The target was a NifU N-terminal domain-containing protein of the NIF iron-sulfur cluster assembly system, from Lactobacillaceae, represented by the sequence: MGLSKLDNLYRQVILEHATHPHHHGSLDDSEKTIELRNPTCGDVLKVELIMANDKVQKVAFSGTGCTISQASASMMTDEIIGKSKEEIEEMVTIFSEMVMGQEIDDDLLGEAAILEGVAQFPARIKCATLAWKAAYQAVNLEN

The starting design was a 72-residue minibinder with the sequence: SMRYIRILRLFYRRVKRRRDRELGIEVYRIYREAVREEEDLSEEERRQFREIKRMFRRLLRELGVREEVLDQ

Structure prediction before any mutation:
Amino acid sequence: MGLSKLDNLYRQVILEHATHPHHHGSLDDSEKTIELRNPTCGDVLKVELIMANDKVQKVAFSGTGCTISQASASMMTDEIIGKSKEEIEEMVTIFSEMVMGQEIDDDLLGEAAILEGVAQFPARIKCATLAWKAAYQAVNLEN
Amino acid sequence: SMRYIRILRLFYRRVKRRRDRELGIEVYRIYREAVREEEDLSEEERRQFREIKRMFRRLLRELGVREEVLDQ
């Protein structure tokens, strides 16, 4: 009925991110680079960061994957710019809890909270979390 | 239901961040029609829907949307 139009707008946001991903590409002189693979579905994502003053200054992602993994990576890159290592660690924890079906404070995830519906599809949880796991590992690199 | 309240909050933040008047008007109109059609809202759900409605109206006025557009 009327609420189904909200569902359509909701799906359009996910599709927008999947088809026109934000920060897609690579960084010249990347400081922190992590590439992760989901062996079950073949998704491969690379996340690159440049830090300044202990906060993410620039981010890029690349690779191949399903609609959910691409949309999640695009949203993740939007949300982590300007965030500290500790903030990103908290965001990744909260995102993981959300897609597992736990109730969370969605303000901390910004637009990425739109992916809460993934909890209904256990096969897609790894697709949704792949980029966030890569970001978590990247900020924890000591190089 | 609480799901739709969460969706409305997500769109509120998107409209605010992007200053997207047209999306804001579209979401607001969908919200008004949808709430009218919901039959089994709890008292808490009704309160939260009223709160998000007030937040949306305030935001749209701040973005320059005229009252007649908000009232239909």
């Amino acid at each position: 009925m009327g609420l189904s139009k909200l569902d359509n707008l909701y799906r359009q946001v996910i599709l927008e991110h999947a088809t026109h991903p934000h920060h897609h590409g690579s960084l010249d002189d990347s400081e922190k680079t992590i590439e992760l693979r989901n062996p079950t579905c073949g998704d491969v994502l690379k996340v690159e960061l440049i830090m300044a003053n202990d906060k993410v200054q620039k981010v890029a992602f690349s690779g191949t994957g399903c609609t959910i993994s691409q949309a999640s990576a695009s949203m993740m890159t939007d949300e982590i710019i300007g965030k500290s290592k500790e903030e990103i660690e908290e965001m990744v924890t909260i995102f993981s809890e959300m897609v597992m079906g736990q109730e969370i404070d969605d303000d901390l995830l910004g637009e990425a909270a739109i992916l809460e519906g993934v909890a209904q599809f256990p096969a897609r949880i790894k697709c949704a979390t792949l980029a966030w796991k890569a970001a978590y590992q990247a900020v924890n690199l000591e190089n | 239901s609480m799901r739709y309240i969460r969706i409305l909050r997500l769109f509120y933040r998107r409209v605010k961040r992007r200053r997207d008047r047209e999306l804001g008007i579209e979401v607001y109109r969908i919200y008004r029609e949808a709430v009218r059609e919901e039959e089994d809202l709890s008292e808490e759900e009704r309160r939260q829907f009223r709160e998000i409605k007030r937040m949306f109206r305030r935001l749209l006025r701040e973005l320059g949307v005229r009252e007649e557009v908000l009232d239909q």

The site was largely helical, with a nonpolar centre formed by target residues L3, L6, L9, Y10, V13 and I114 and an acidic border that included D7, E16, D106, D107, E111 and E116. The binder's first helix laid Y4, I7, L8, L10 and F11 on the centre and met the border with arginines. Its second helix placed I30 and A34 against the target's N-terminal segment. All structures, and all gains, losses and neutral effects described here, were computational estimates rather than measurements. Each trial applied its edits to the running best, which was initially the starting design.

Trial 1 assessed R3->W, R14->V and E38->D, and the predicted verdict was a loss. In the binder's first helix, R3 had formed a salt bridge with target D7, while R14 had lain against target V13 and paired with E16 and E111. Binder E38, in a loop, had no stable partner. The variant could not be placed reliably on the target. Removing positive charges from the acidic border was a plausible cause, although the edits could not be judged separately.

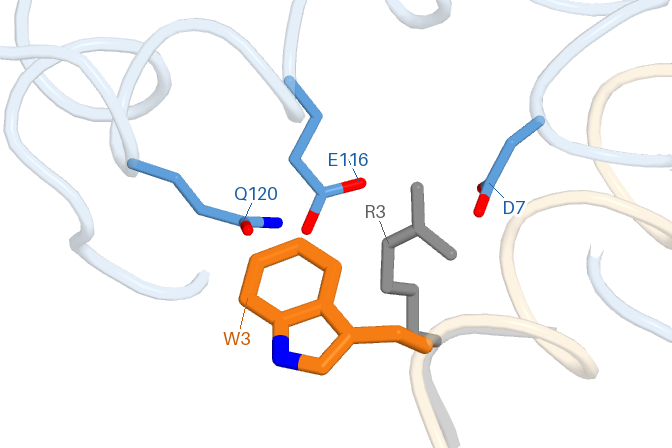
The R3->W edit near target D7, E116 and Q120, with the old side chain in gray, the new one in orange and target residues in blue. The close-ups each come from a single predicted structure, whose polar contacts are dashed; some don't hold up in repeat predictions, and the text doesn't count them.

When E26->R and V35->L were applied in trial 2, predicted binding stayed flat. Both positions lay in the binder's second helix. E26 had rested against target L9, whereas the arginine only grazed L9 and Q12, and position 35 made no lasting contact with either side chain. Tolerance of a charge reversal suggested that position 26 was peripheral.

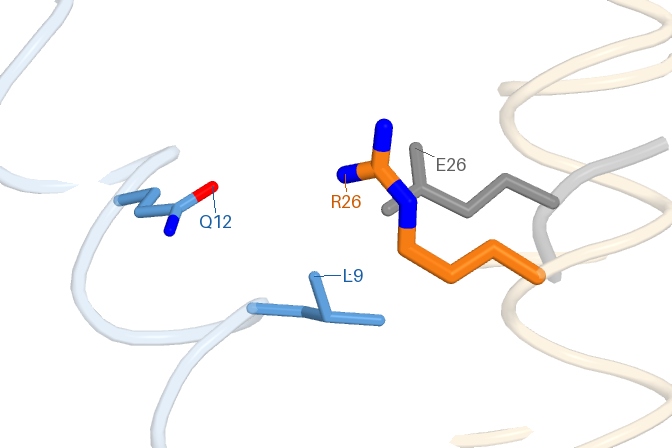
The E26->R edit beside target L9 and Q12.

The Y4->S, L10->Y and R18->L substitutions of trial 3 were about neutral for predicted affinity. Serine at binder position 4 still touched target L3 but gave up L6 and the hydrogen bond to D7. Tyrosine at position 10 retained target I114 and exchanged A113 for V13 and E111, while position 18 lost only glancing contacts. Salt bridges also appeared from binder R17 to target E111 and from binder E33 to target K5. Gains and losses may have cancelled, and the starting design remained the running best.

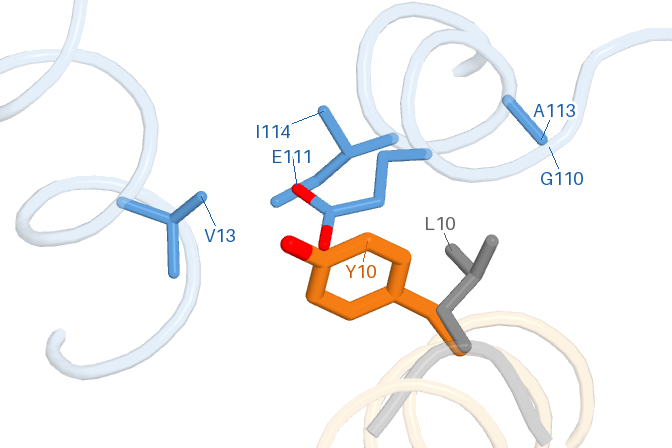
The L10->Y edit among target V13, E111, A113 and I114.

Following A34->V and E38->L in trial 4, the binder was predicted to bind more strongly. Valine in the second helix met the same target residues as alanine had, G2 and L3, but offered more nonpolar surface. Leucine in the loop reached target L3, where glutamate had made no stable contact. Binder E33 also settled against target G2 and K5, hydrogen bonding to the G2 backbone, although some contacts elsewhere lapsed, including the hydrogen bond from binder Y4 to target D7. Better burial of target L3 was a likely explanation, and both edits were carried forward in the new running best.

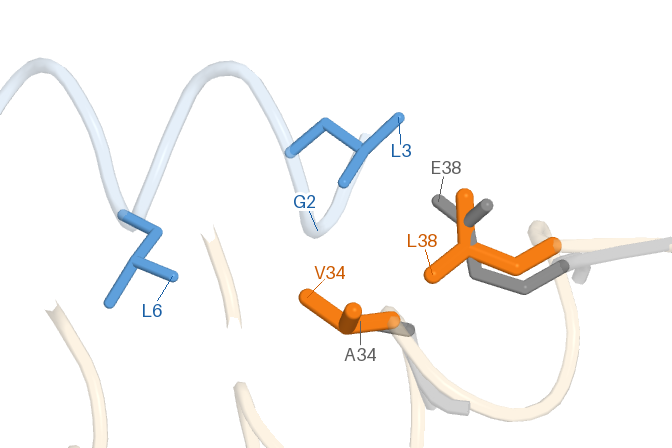
The A34->V and E38->L edits with target G2, L3 and L6.

With R6->K, F11->Y and I30->Y in trial 5, the complex was expected to form far less readily. Binder R6 had paired with target D106 and E116, F11 had covered target L9, Y10 and V13, and I30 had fitted among target G2, K5, L6 and L9. No dependable bound arrangement emerged for the variant. Lysine preserved the charge, so suspicion fell on the tyrosines, one adding a hydroxyl to a nonpolar contact and the other putting a broad ring in a closely surrounded position.

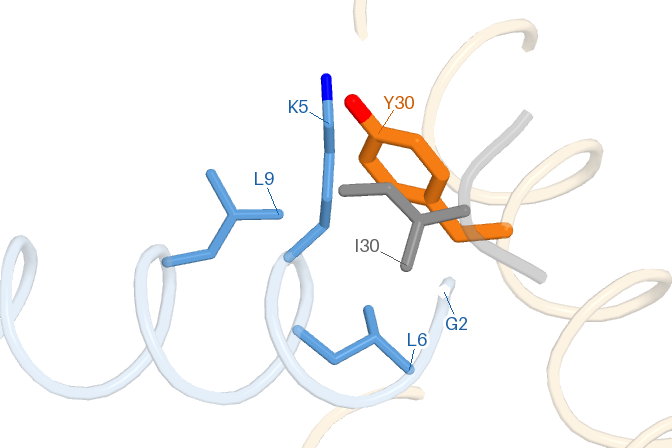
The I30->Y edit with target G2, K5, L6 and L9.

Trial 6 examined R3->K and R17->N, for which the computed verdict was neutral. Lysine maintained the salt bridge to target D7, suggesting that either basic residue could serve at binder position 3. Binder R17 had only brushed target E111, so asparagine had little to lose there. Neither edit was retained.

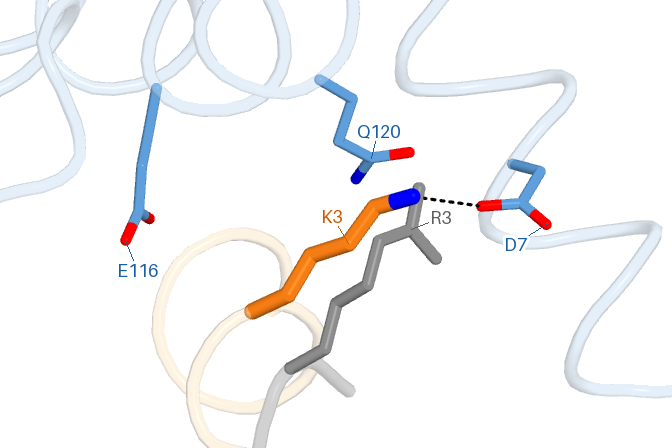
The R3->K edit near target D7, E116 and Q120.

When Y4->L and I30->Y were introduced in trial 7, predicted binding fell sharply. Binder Y4 had lain on target L3 and L6, and I30 had also contacted L6 from the second helix. The new complex was too uncertain for its contacts to be read. I30->Y was common to this loss and that of trial 5, which pointed to a poor fit for tyrosine, though neither trial tested it alone.

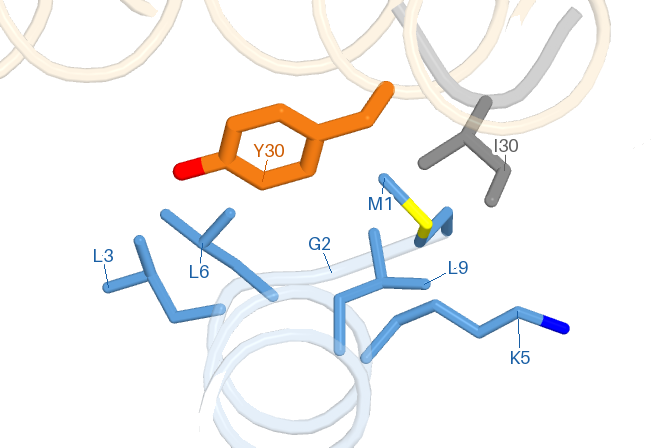
The I30->Y edit against the target's N-terminal segment, including G2, L3, K5, L6 and L9.

In trial 8, the E33->A and L38->D substitutions greatly reduced predicted affinity. Binder E33 had supplied a hydrogen bond to the target G2 backbone and a salt bridge to K5, neither of which an alanine side chain can make. Aspartate put a charge where binder L38 had covered target L3. The variant had no well-defined position on the target, so the inference that it had lost its hold on the N-terminus rested on the former contacts.

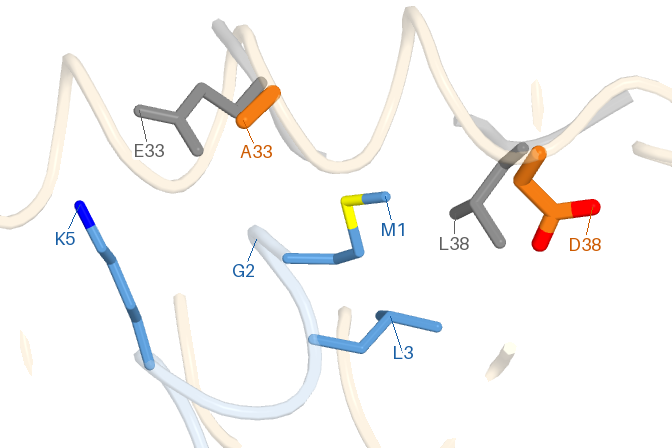
The E33->A and L38->D edits with target M1, G2, L3 and K5.

After V34->Q and E37->A in trial 9, the binder was modelled as binding more weakly. Glutamine stayed against target L3 and hydrogen bonded to the G2 backbone. Alanine, however, replaced none of the contacts of binder E37, which had touched target M1 and G2 and hydrogen bonded to the backbone of G2 and L3. Binder E33 also lost its bond to G2. Carboxylates suit the exposed backbone amides at the start of a helix, and the glutamine may have been an incomplete substitute for that cap.

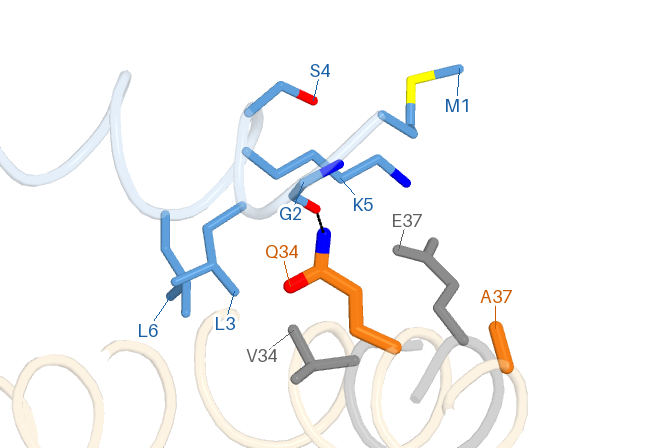
The V34->Q and E37->A edits beside target residues M1 to L6.

Once the binder underwent R3->K, R18->K and I30->R in trial 10, its complex was predicted to form much less readily. Binder R3 and R18 had paired with target D7 and E16, respectively, and no trustworthy placement was obtained after the edits. Both lysines conserved charge, and R3->K had been tolerated in trial 6. The likeliest cause was therefore I30->R, which introduced a long, charged side chain where isoleucine had met target L6 and L9.

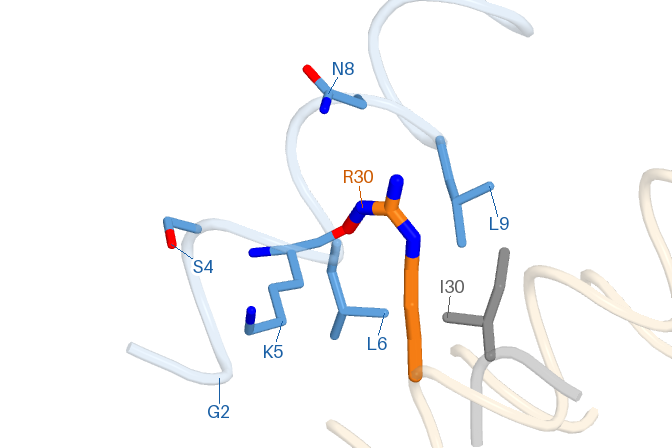
The I30->R edit with target G2, K5, L6, N8 and L9.

Trial 11 tested L10->M and E33->L, and the prediction was neutral. Methionine kept target I114 but not A113. Leucine still touched target G2, while giving up the backbone hydrogen bond and the salt bridge to K5. Elsewhere, binder F11 reached target L6 and binder R13 paired with target D106. The polar contacts of E33 thus appeared dispensable in this combination, perhaps because others compensated. The running best was unchanged.

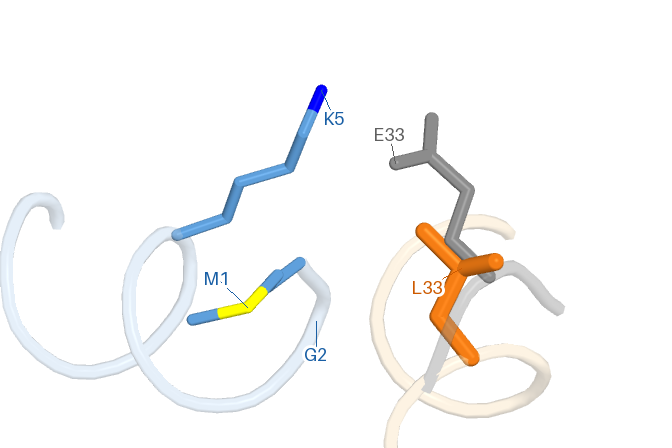
The E33->L edit near target M1, G2 and K5.

With R13->H and R18->K applied in trial 12, computed binding held about level. The salt bridges from binder R13 to target D107 and from binder R18 to target E16 both disappeared, and neither replacement found a steady partner. Binder R17, meanwhile, paired with target E111. These outer charge pairs seemed to contribute little or to be replaceable, as is common for salt bridges exposed to water. The edits were not kept.

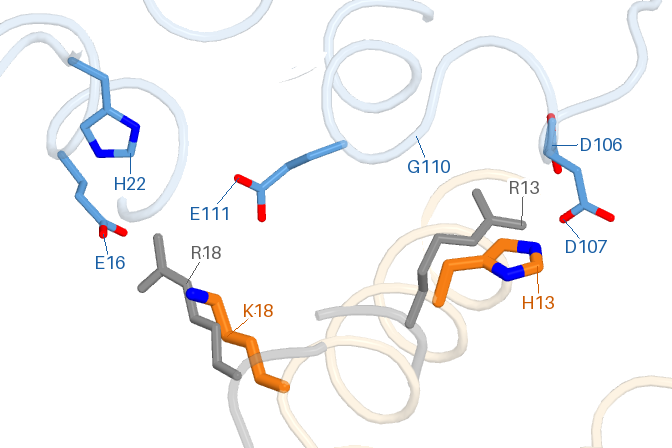
The R13->H and R18->K edits with target E16, D106, D107 and E111.

The L8->N and R14->W substitutions of trial 13 lowered predicted affinity by a large margin. Binder L8 had contacted target L6, and R14 had combined contact with target V13 and salt bridges to E16 and E111. The variant's binding geometry was unresolved. A polar amide would be a poor partner for leucine, and tryptophan cannot balance acidic groups, so either edit could have been responsible. Trial 1 had also removed R14 and fared worse, consistent with a role for that arginine.

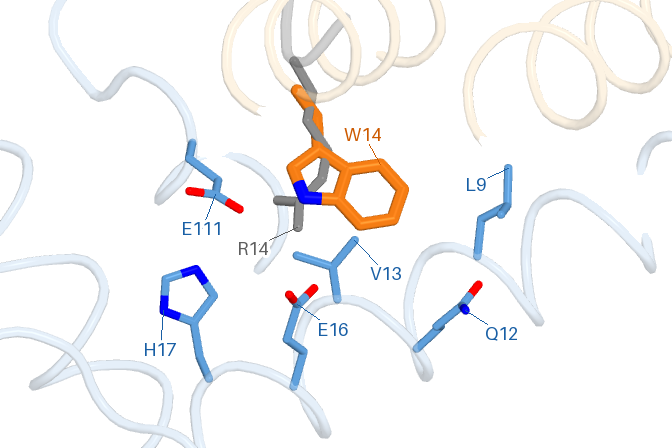
The R14->W edit among target L9, V13, E16 and E111.

Following Y4->M and E33->D in trial 14, the binder was expected to hold the target more weakly. Methionine preserved the contacts with target L3 and L6. Aspartate still touched target G2 and paired with K5, but the shorter side chain no longer made the backbone hydrogen bond. Since that bond had been lost without penalty in trial 11, the contacts did not clearly explain the decline.

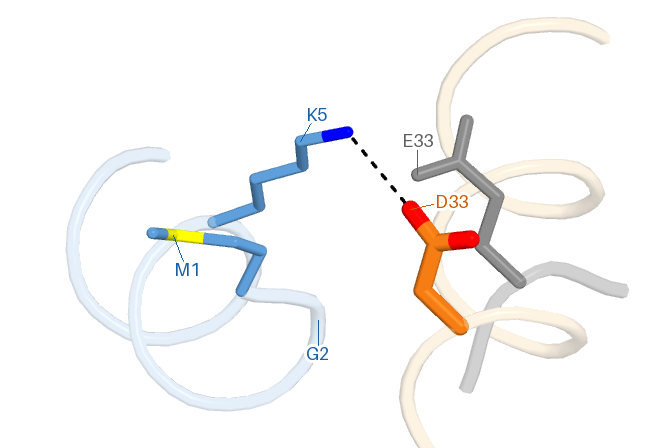
The E33->D edit beside target M1, G2 and K5.

When the binder received R18->H and E33->F in trial 15, the complex was predicted to assemble less readily. Histidine exchanged the salt bridge to target E16 for a hydrogen bond to E111. Phenylalanine lost target K5 and only skimmed G2. Position 18 had tolerated replacement in trials 3 and 12, so the ring at position 33 was the more probable cause, perhaps being unable to settle against G2 as glutamate and leucine had.

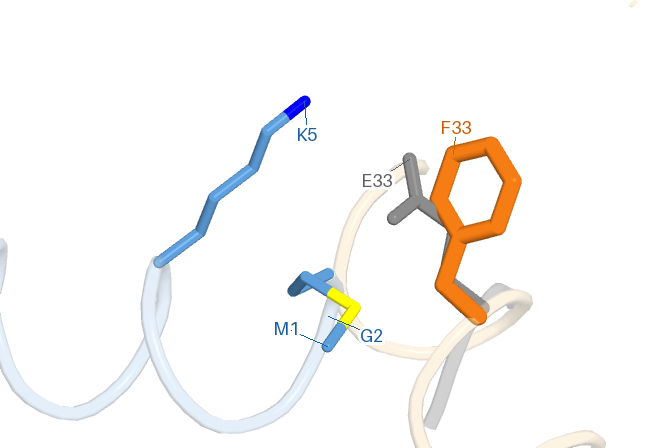
The E33->F edit with target M1, G2 and K5.

Trial 16 evaluated R3->Y, Y4->L and L10->V, and the computed verdict was a loss. At binder position 3, the salt bridge to target D7 gave way to contact with E116 and G117. Leucine at position 4 kept target L3 but not L6, while valine at position 10 retained target A113 and I114 and added E111. The missing charge pair and reduced cover of L6 may both have contributed, but no edit was isolated.

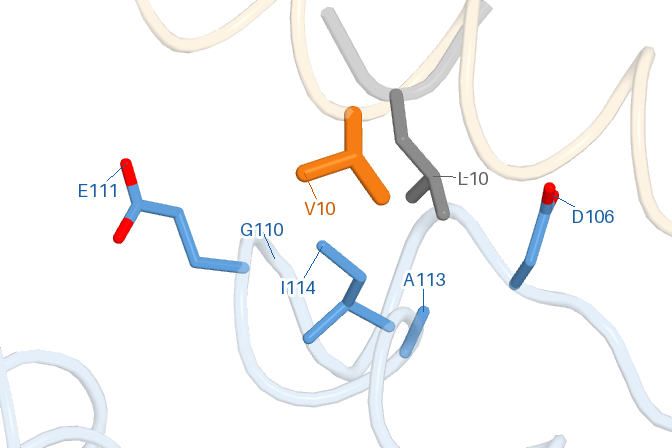
The L10->V edit near target E111, A113 and I114.

When R6->K, I7->M and L10->F were applied in trial 17, predicted binding rose greatly. Lysine kept the salt bridge to target E116 and paired with E103 in place of D106. Methionine retained target L6 and Y10 and also reached D7. Whereas leucine at binder position 10 had touched target A113 and I114, phenylalanine spanned Y10, V13, E111 and I114. Binder F11 additionally met target L6, and binder R13 and R17 gained salt bridges to target D106 and E111, respectively. Fuller coverage of the nonpolar centre was a reasonable explanation, but the ring could not take sole credit, particularly as tyrosine there had been part of a neutral trial. All three edits entered the running best.

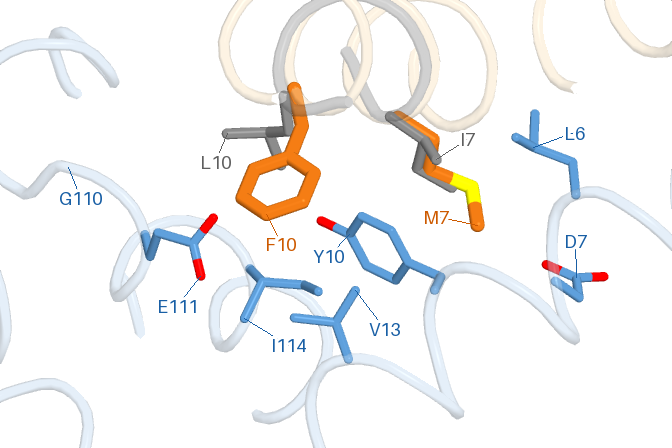
The L10->F and I7->M edits with target L6, D7, Y10, V13, E111 and I114.

The best design overall was that of trial 17, which differed from the start by R6->K, I7->M, L10->F, A34->V and E38->L. It ranked far above the starting design, with a confidently predicted interface, and had the sequence: SMRYIKMLRFFYRRVKRRRDRELGIEVYRIYREVVRELEDLSEEERRQFREIKRMFRRLLRELGVREEVLDQ

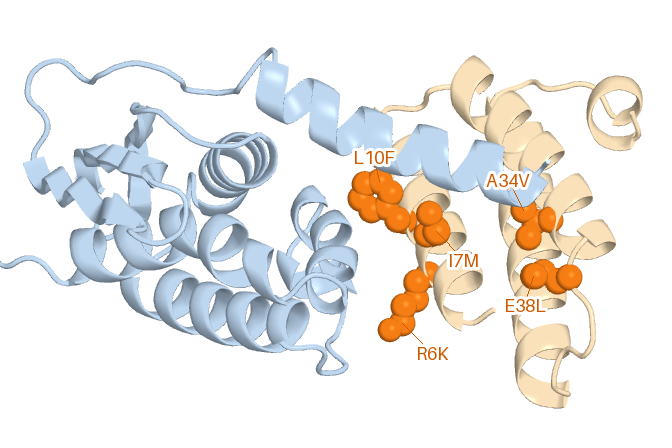
The whole final complex, with the target in pale blue, the binder in pale orange and the side chains that differ from the start as orange spheres.

Taken together, the predictions favored a binder that covered the target's nonpolar centre, matched its acidic border and enclosed its N-terminus. On the first helix, this meant M7, L8, F10 and F11 over target L6, L9, Y10, V13 and I114, with binder Y4 against target L3 and L6. Basic side chains were favored at binder position 3 for target D7, at position 6 for E103 and E116, and at position 14 for E16 and E111, while positions 13, 17 and 18 were more permissive. On the second helix and adjoining loop, the preferred residues were aliphatic, with I30 beside target L6 and L9, and V34 and L38 around target L3. Binder E33 and E37 engaged the target's N-terminal backbone, although leucine was tolerated at position 33.

Because edits were always combined, the changes to avoid were inferred from the variants that contained them. The most consistent warning was against a bulky aromatic or charged residue at binder position 30. The predictions also disfavored designs that removed the positive charge at position 3 or 14, put a polar residue at 8 or 34 or aspartate at 38, shortened the glutamate at 33 or 37, or placed phenylalanine at 33.